Mutating a minibinder against a Paenibacillus pyrophosphatase

The target is a pyrophosphatase from Paenibacillus, or possibly one domain of it. Its binding site is a mostly helical surface where hydrophobic side chains lie among polar and charged ones. All structures and binding outcomes here are computed, not measured.

Target sequence: MKFNDVVERVEKVSSQYCRKFNIERDNDWFLLKIQEELGELVQCYLESAGKARSRGRSLEELKENFQNELVDLLCLTMAMARFNDLELEEAIQEKWLK

Starting binder, 81 residues: ENIKSLKKISLEEFEKRLEKVSKESKRAAIFFANLYLSYKFFEFFYNSDKTKKSNKKLAKKLMELAEKQHEELAKEYKALQ

The two are predicted to dock like this:
């Protein structure tokens, strides 16, 4: 699956979810959600790294939670980029992969 | 029980508590810093006249979540009590 195909499918999921629940996506909304997910990622990372008390969770559960929060943050940024008509694959090539 | 809300913690008090809690645990310092800064970020949207009503509602819910998480964290650390 090509990177741009993943971005388009993620955008479709995000837009369909928001329509179902009458959420009007805008850049403020994306920033609020991204900040929320960053906080969740930090919490999960510290738990998965063994630097926090596990709160009774297995190592497999901790790794899965970390993966899920990382995916949530990634997909929110993809959806925000697409919402703003940004071409992420080209931008990554120009900024990071020269 | 005697946990001061993030709403009432000034920037000066935040810096003081951050220094104290980091002596107890670097992990707790990271959580506290993230919770306080996130709260202030959400509060900015909540208080701004330019933020539409649906986003003010979202920002308020996120402020409440941060307070709850702060309460749970503070139960473990004297520096946050």
């Amino acid at each position: 699956m090509k990177f741009n195909d993943v971005v388009e499918r993620v955008e479709k999921v995000s837009s369909q979810y928001c329509r179902k629940f009458n959420i009007e996506r805008d850049n403020d909304w994306f920033l609020l959600k991204i900040q929320e997910e960053l906080g969740e990622l930090v919490q999960c990372y510290l738990e998965s790294a063994g630097k926090a008390r596990s709160r009774g969770r297995s190592l497999e559960e901790l790794k899965e939670n970390f993966q899920n929060e990382l995916v949530d943050l990634l997909c929110l940024t993809m959806a925000m980029a697409r919402f703003n008509d940004l071409e992420l694959e080209e931008a990554i090539q120009e900024k990071w992969l020269k | 029980e005697n946990i001061k809300s993030l709403k009432k913690i000034s920037l000066e008090e935040f810096e003081k508590r951050l220094e104290k809690v980091s002596k107890e645990s670097k992990r707790a310092a990271i959580f506290f810093a993230n919770l306080y800064l996130s709260y202030k970020f959400f509060e900015f949207f909540y208080n701004s006249d330019k933020t539409k009503k649906s986003n003010k509602k979202l920002a308020k819910k996120l402020m409440e979540l941060a307070e709850k998480q702060h309460e749970e964290l503070a139960k473990e650390y004297k520096a946050l009590q």

On the binder's second helix, Phe41, Phe42 and Phe45 gather around target Leu32, while Arg27 and Phe31 reach target Leu46. The third helix adds Asn55, Leu58, Ala59 and Leu62 around target Leu32. Each mutant is made from, and compared with, the best design so far, and only improvements are carried forward.

Changing phenylalanine 41 to isoleucine and leucine 62 to lysine flags a possible affinity loss. Phe41 lies against target Leu31, Leu32 and Gln35, and Leu62 against target Leu32 and Glu36. Hydrophobic cover may suffer, but the mutant cannot be placed reliably, and neither mutation can be blamed alone.

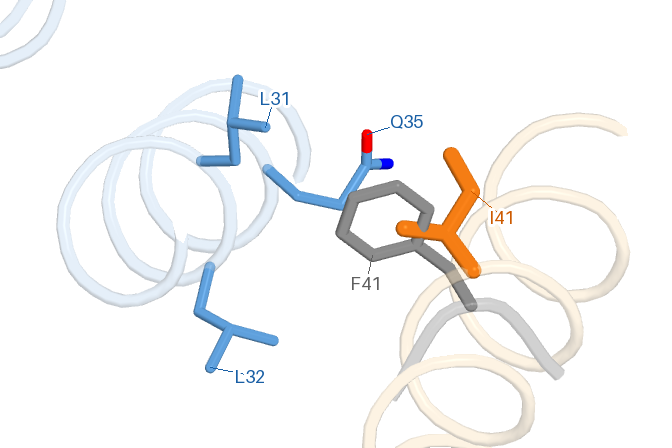
Phenylalanine 41 to isoleucine, with the old side chain gray, the new one orange, and target Leu31, Leu32 and Gln35 blue. Throughout, dashed lines are the polar contacts of just the one model drawn; some don't hold up in repeat predictions, and the text doesn't count them.

In the mutant with phenylalanine 42 to lysine and threonine 51 to histidine, the predicted hold on the target is far weaker. Phe42 covers target Leu32 and Gln35, whereas Thr51, in a loop, only grazes target Asp28. A charge in the hydrophobic patch is a plausible cause, though the mutations are not separated and the binding geometry is uncertain.

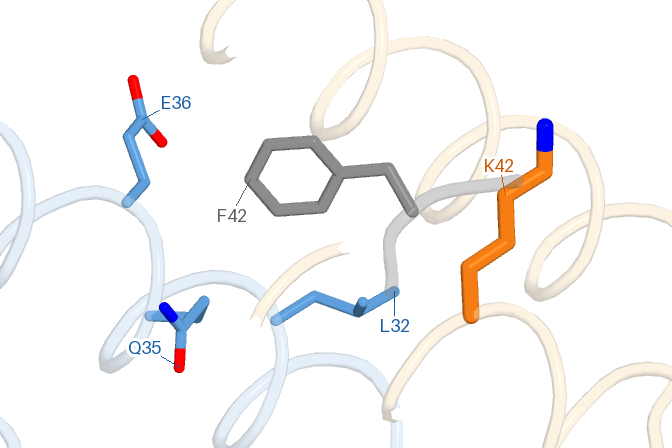
Phenylalanine 42 to lysine, beside target Leu32, Gln35 and Glu36.

The binder is changed by mutating phenylalanine 45 to tryptophan, and modelled binding is impaired. Phe45 fits against target Asp28, Leu31 and Leu32. The larger ring may lack room, but there is no dependable model of this complex.

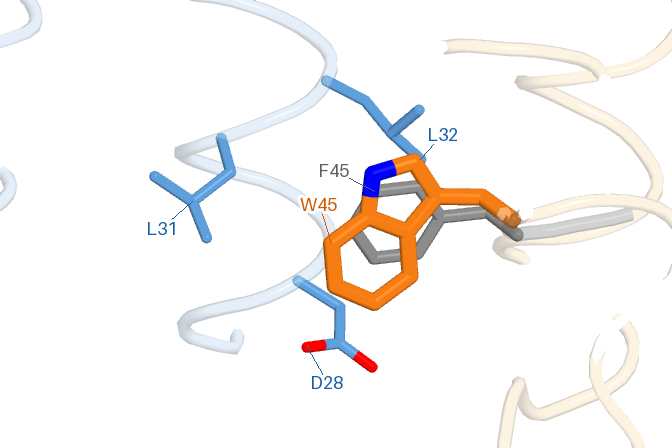
Phenylalanine 45 to tryptophan, beside target Asp28, Leu31 and Leu32.

The next change is phenylalanine 41 to leucine, and the computed outcome is a decline. Its position on the target is unresolved. Leucine is hydrophobic too, which suggests that the ring's size or flat shape matters against target Leu31, Leu32 and Gln35.

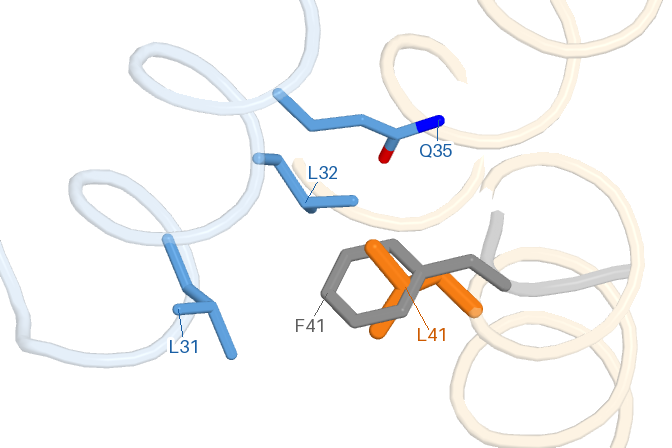
Phenylalanine 41 to leucine, beside target Leu31, Leu32 and Gln35.

Mutating phenylalanine 42 to histidine lowers predicted affinity. The new contacts are unknown, but a smaller, more polar ring probably covers target Leu32 less well. Like lysine, histidine brings polarity to a position that seems to need a hydrophobic group.

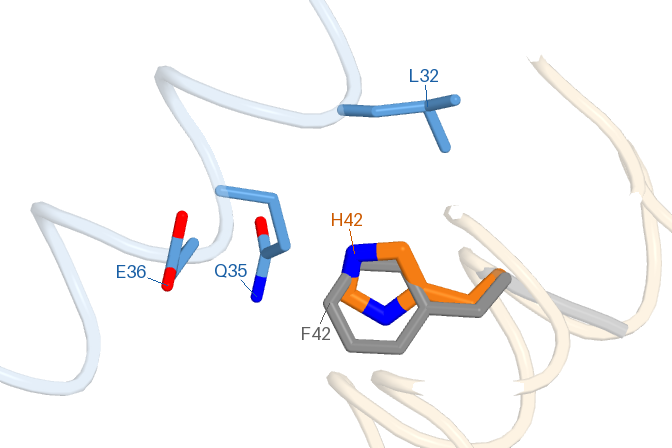
Phenylalanine 42 to histidine, beside target Leu32, Gln35 and Glu36.

Leucine 58 to tyrosine is flagged as leaving predicted affinity about the same. Leucine touches target Leu32. Tyrosine keeps that contact, reaches target Trp29 and Lys33, and hydrogen bonds to target Glu36. Extra contacts need not bring a net gain, and Leu58 stays.

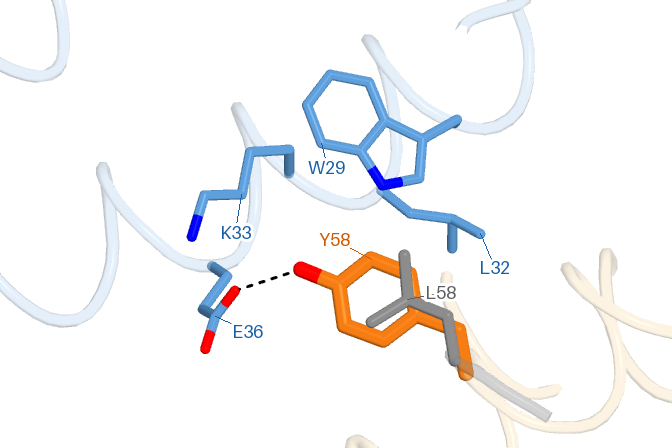
Leucine 58 to tyrosine, among target Trp29, Leu32, Lys33 and Glu36.

In the arginine 27 to alanine mutant, the binder's modelled hold is stronger. Arginine lies against target Leu46 and Lys51, while alanine keeps just the Leu46 contact in this model. Removing a positive charge near the target's lysine may relieve repulsion. Ala27 is carried forward.

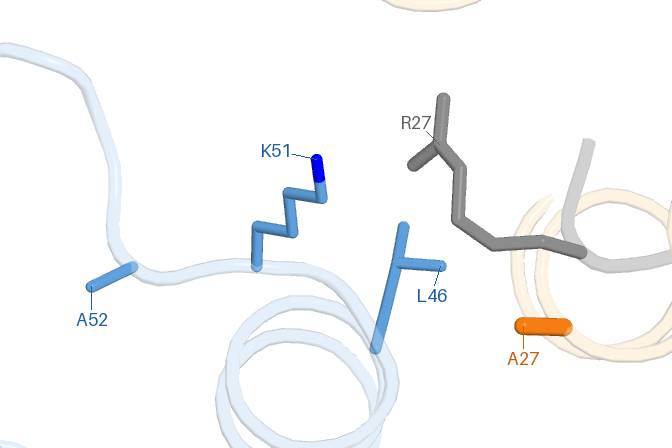
Arginine 27 to alanine, near target Leu46, Lys51 and Ala52.

The binder is altered by leucine 58 to methionine, and weaker predicted binding follows. Methionine still meets target Leu32 and adds target Lys33, so the contacts do not explain the loss.

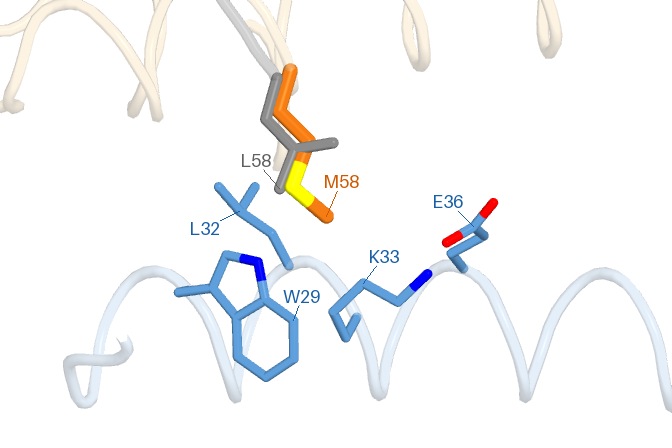
Leucine 58 to methionine, among target Trp29, Leu32, Lys33 and Glu36.

Another change is phenylalanine 31 to leucine, and the computed outcome is an improvement. Both side chains rest against target Gln43 and Leu46. With the partners unchanged, a more comfortable fit for the smaller residue is only a guess. The binder keeps its new Leu31.

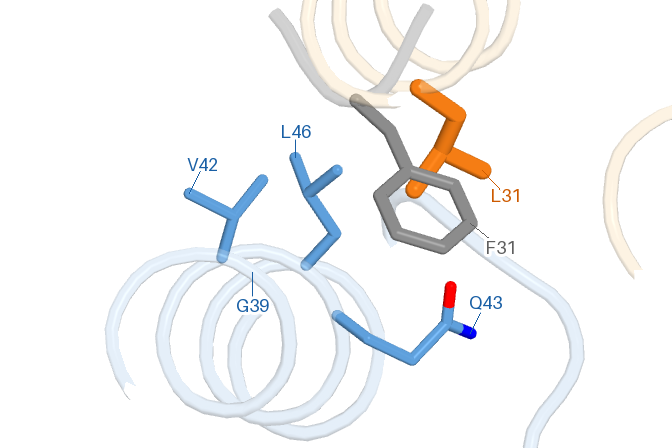
Phenylalanine 31 to leucine, facing target Gly39, Val42, Gln43 and Leu46.

Introducing phenylalanine 42 to valine with asparagine 55 to phenylalanine sharply lowers predicted affinity. Valine removes a ring from target Leu32 and Gln35, and phenylalanine cannot reproduce the hydrogen bond from Asn55 to target Asp26. Either loss could matter, and no trustworthy arrangement of the complex emerges.

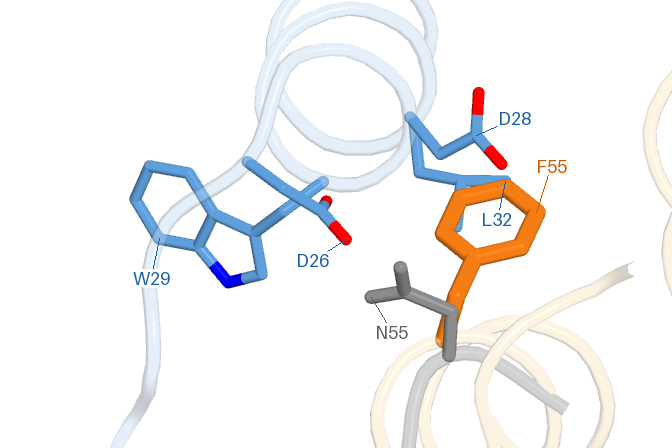
Asparagine 55 to phenylalanine, overlaid on the earlier design's pose, with target Asp26, Asp28, Trp29 and Leu32.

Asparagine 34 to tyrosine flags a possible affinity loss. From the second helix, Asn34 only brushes target Gln35, Gly39 and Val42. Tyrosine presses against target Gln35, Leu38 and Gly39, hydrogen bonding to the Gln35 side chain and the backbone of Gln35 and Gly39. Meanwhile, binder Phe41 loses touch with target Leu32, so the added bulk may disturb more valuable packing.

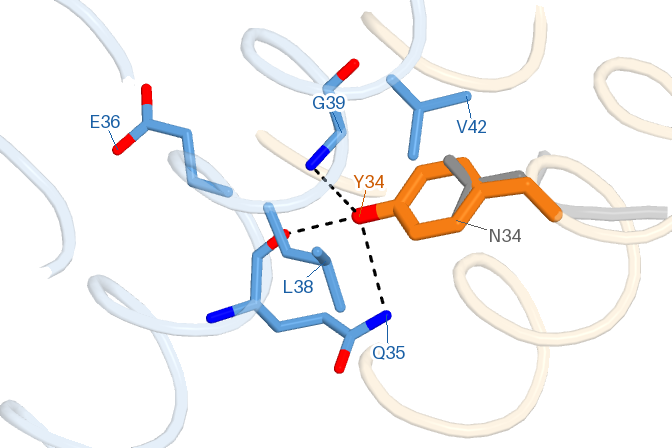
Asparagine 34 to tyrosine, facing target Gln35, Leu38, Gly39 and Val42.

In the asparagine 55 to threonine mutant, the expected hold is far weaker. Threonine retains the hydrogen bond to target Asp26 and the contact with Trp29, but trades target Leu32 for Asp28. Despite some new contacts elsewhere, binder Lys52 loses its salt bridge to target Asp26 and its hydrogen bond to the target Glu24 backbone, and binder Phe45 leaves target Leu31. Threonine's branched shape may unsettle this network.

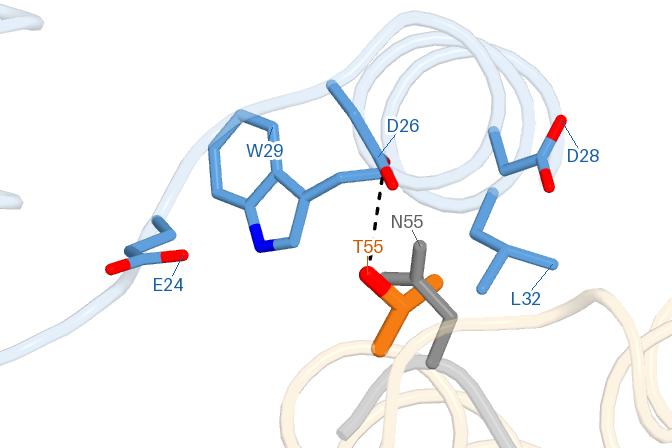
Asparagine 55 to threonine, with target Glu24, Asp26, Asp28, Trp29 and Leu32.

The binder is changed by leucine 62 to methionine, and modelled binding is greatly impaired. Both residues contact target Leu32 and Glu36, leaving so large a drop unexplained. Leucine's compact shape may suit this spot better than a flexible chain.

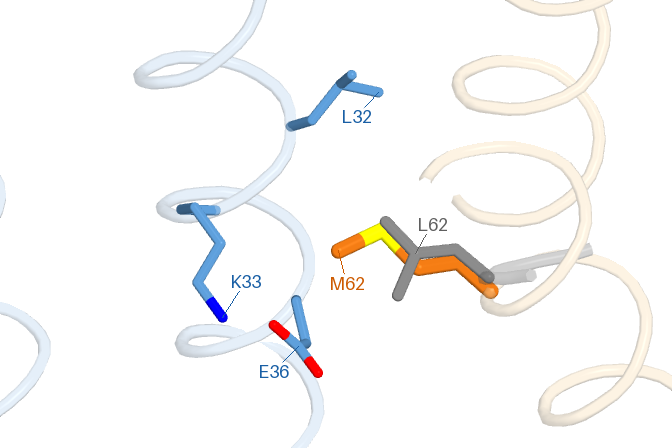
Leucine 62 to methionine, beside target Leu32, Lys33 and Glu36.

A change of leucine 65 to lysine is made, and the predicted outcome is a large improvement. Leu65, on the third helix, has no lasting contact with the target. Lysine forms salt bridges with target Glu36 and Glu40. These glutamates lie a helical turn apart, so a long, positive side chain can reach both, which likely accounts for the gain. Lys65 joins the best design so far.

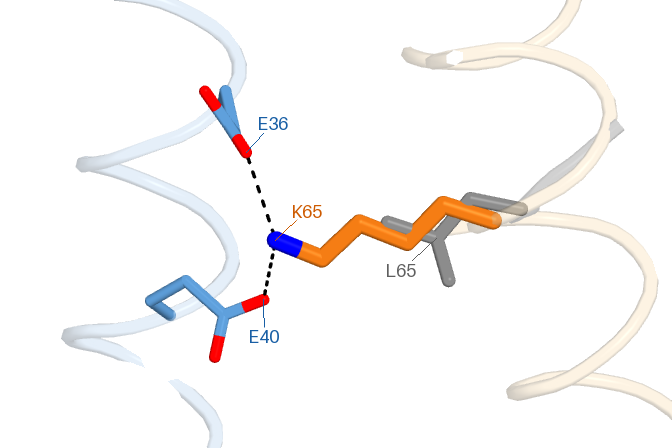
Leucine 65 to lysine, opposite target Glu36 and Glu40.

Introducing leucine 35 to tyrosine with glutamate 71 to lysine raises predicted affinity. Neither original residue steadily engages the target. Tyr35, on the second helix, hydrogen bonds to target Gln43, while binder Asn34 gains a hydrogen bond to the target Gly39 backbone and a contact with target Val42. Lys71, on the third helix, finds no stable partner. The visible changes cluster near the tyrosine, but credit belongs to the pair, and both are kept.

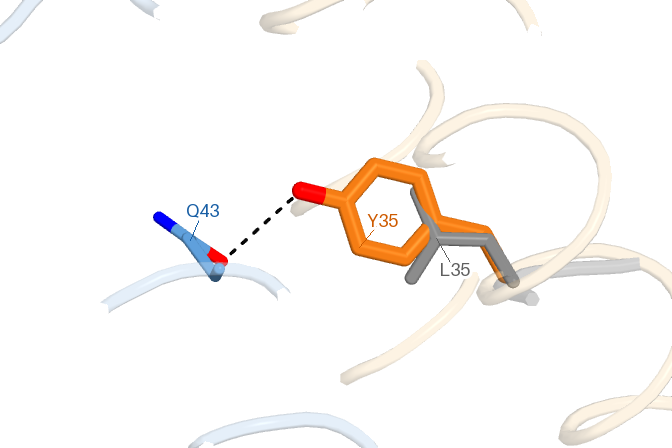
Leucine 35 to tyrosine, near target Gln43.

Asparagine 55 to aspartate flags a large predicted affinity loss. Although similar in shape, aspartate replaces the hydrogen bond to target Asp26 with a negative charge near target Asp26 and Asp28, making repulsion a likely cause. It still touches target Trp29 but no longer Leu32, and binder Ala27, Asn34 and Phe45 also lose contacts.

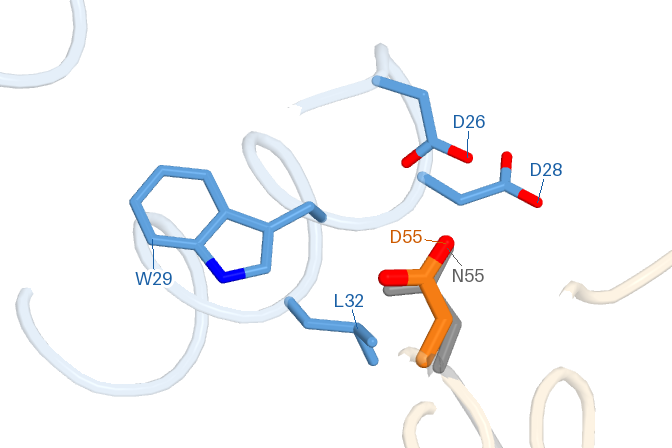
Asparagine 55 to aspartate, with target Asp26, Asp28, Trp29 and Leu32.

In the asparagine 55 to tyrosine mutant, the computed hold is far weaker. Tyrosine hydrogen bonds to target Asp26 and the Glu24 backbone, yet gives up target Leu32. Binder Ala59 also loses that leucine, and binder Leu58 parts from target Trp29 and Lys33. As with threonine, bonding to Asp26 appears insufficient when the surrounding packing shifts.

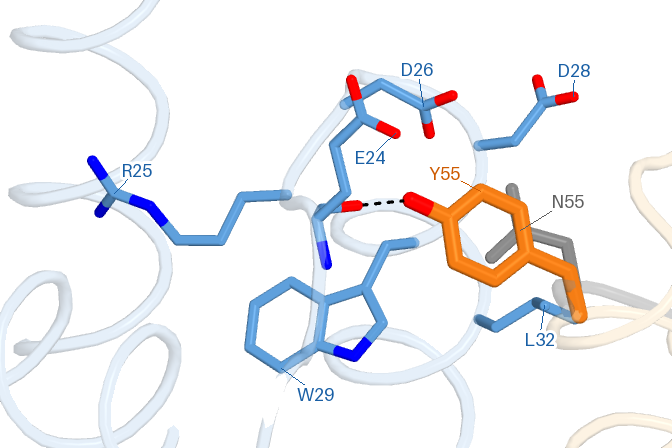
Asparagine 55 to tyrosine, with target Glu24, Asp26, Asp28, Trp29 and Leu32.

The binder is altered by lysine 65 to valine, and much poorer predicted binding follows. Short, uncharged valine loses the salt bridges to target Glu36 and Glu40, and binder Ala27, Phe45 and Leu58 shed contacts too. This supports the inference that position 65 needs charge and reach.

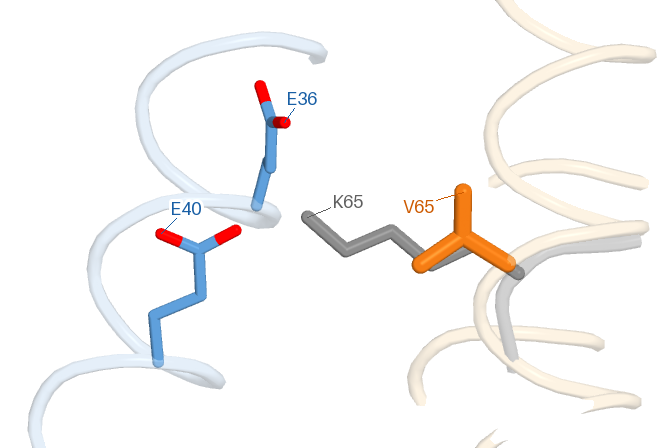
Lysine 65 to valine, opposite target Glu36 and Glu40.

The best design overall combines arginine 27 to alanine, phenylalanine 31 to leucine, leucine 35 to tyrosine, leucine 65 to lysine and glutamate 71 to lysine. It is predicted to bind far better than the start, and its interface is modelled with confidence.

Final binder: ENIKSLKKISLEEFEKRLEKVSKESKAAAILFANYYLSYKFFEFFYNSDKTKKSNKKLAKKLMEKAEKQHKELAKEYKALQ

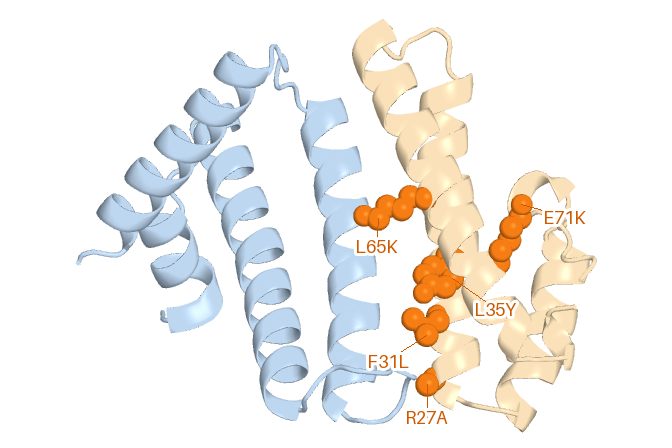
The final complex, with the target pale blue, the binder pale orange and the side chains that differ from the start as orange spheres.

The predictions favor a closely fitted hydrophobic core around target Leu32, with phenylalanine at binder positions 41, 42 and 45 and leucine at 62. Position 58 accepts leucine or tyrosine. At 55 they favor asparagine, whose small neutral amide bonds to target Asp26 while staying against Trp29 and Leu32.

Around that core, they favor lysine at binder position 65, facing target Glu36 and Glu40, and alanine at 27 and leucine at 31, near target Leu46. Tyrosine at 35, reaching target Gln43, is favored in combination with lysine at 71. They argue against resizing the core rings or making them polar, methionine at 58 or 62, tyrosine at 34, and a branched, bulky or negative side chain at 55.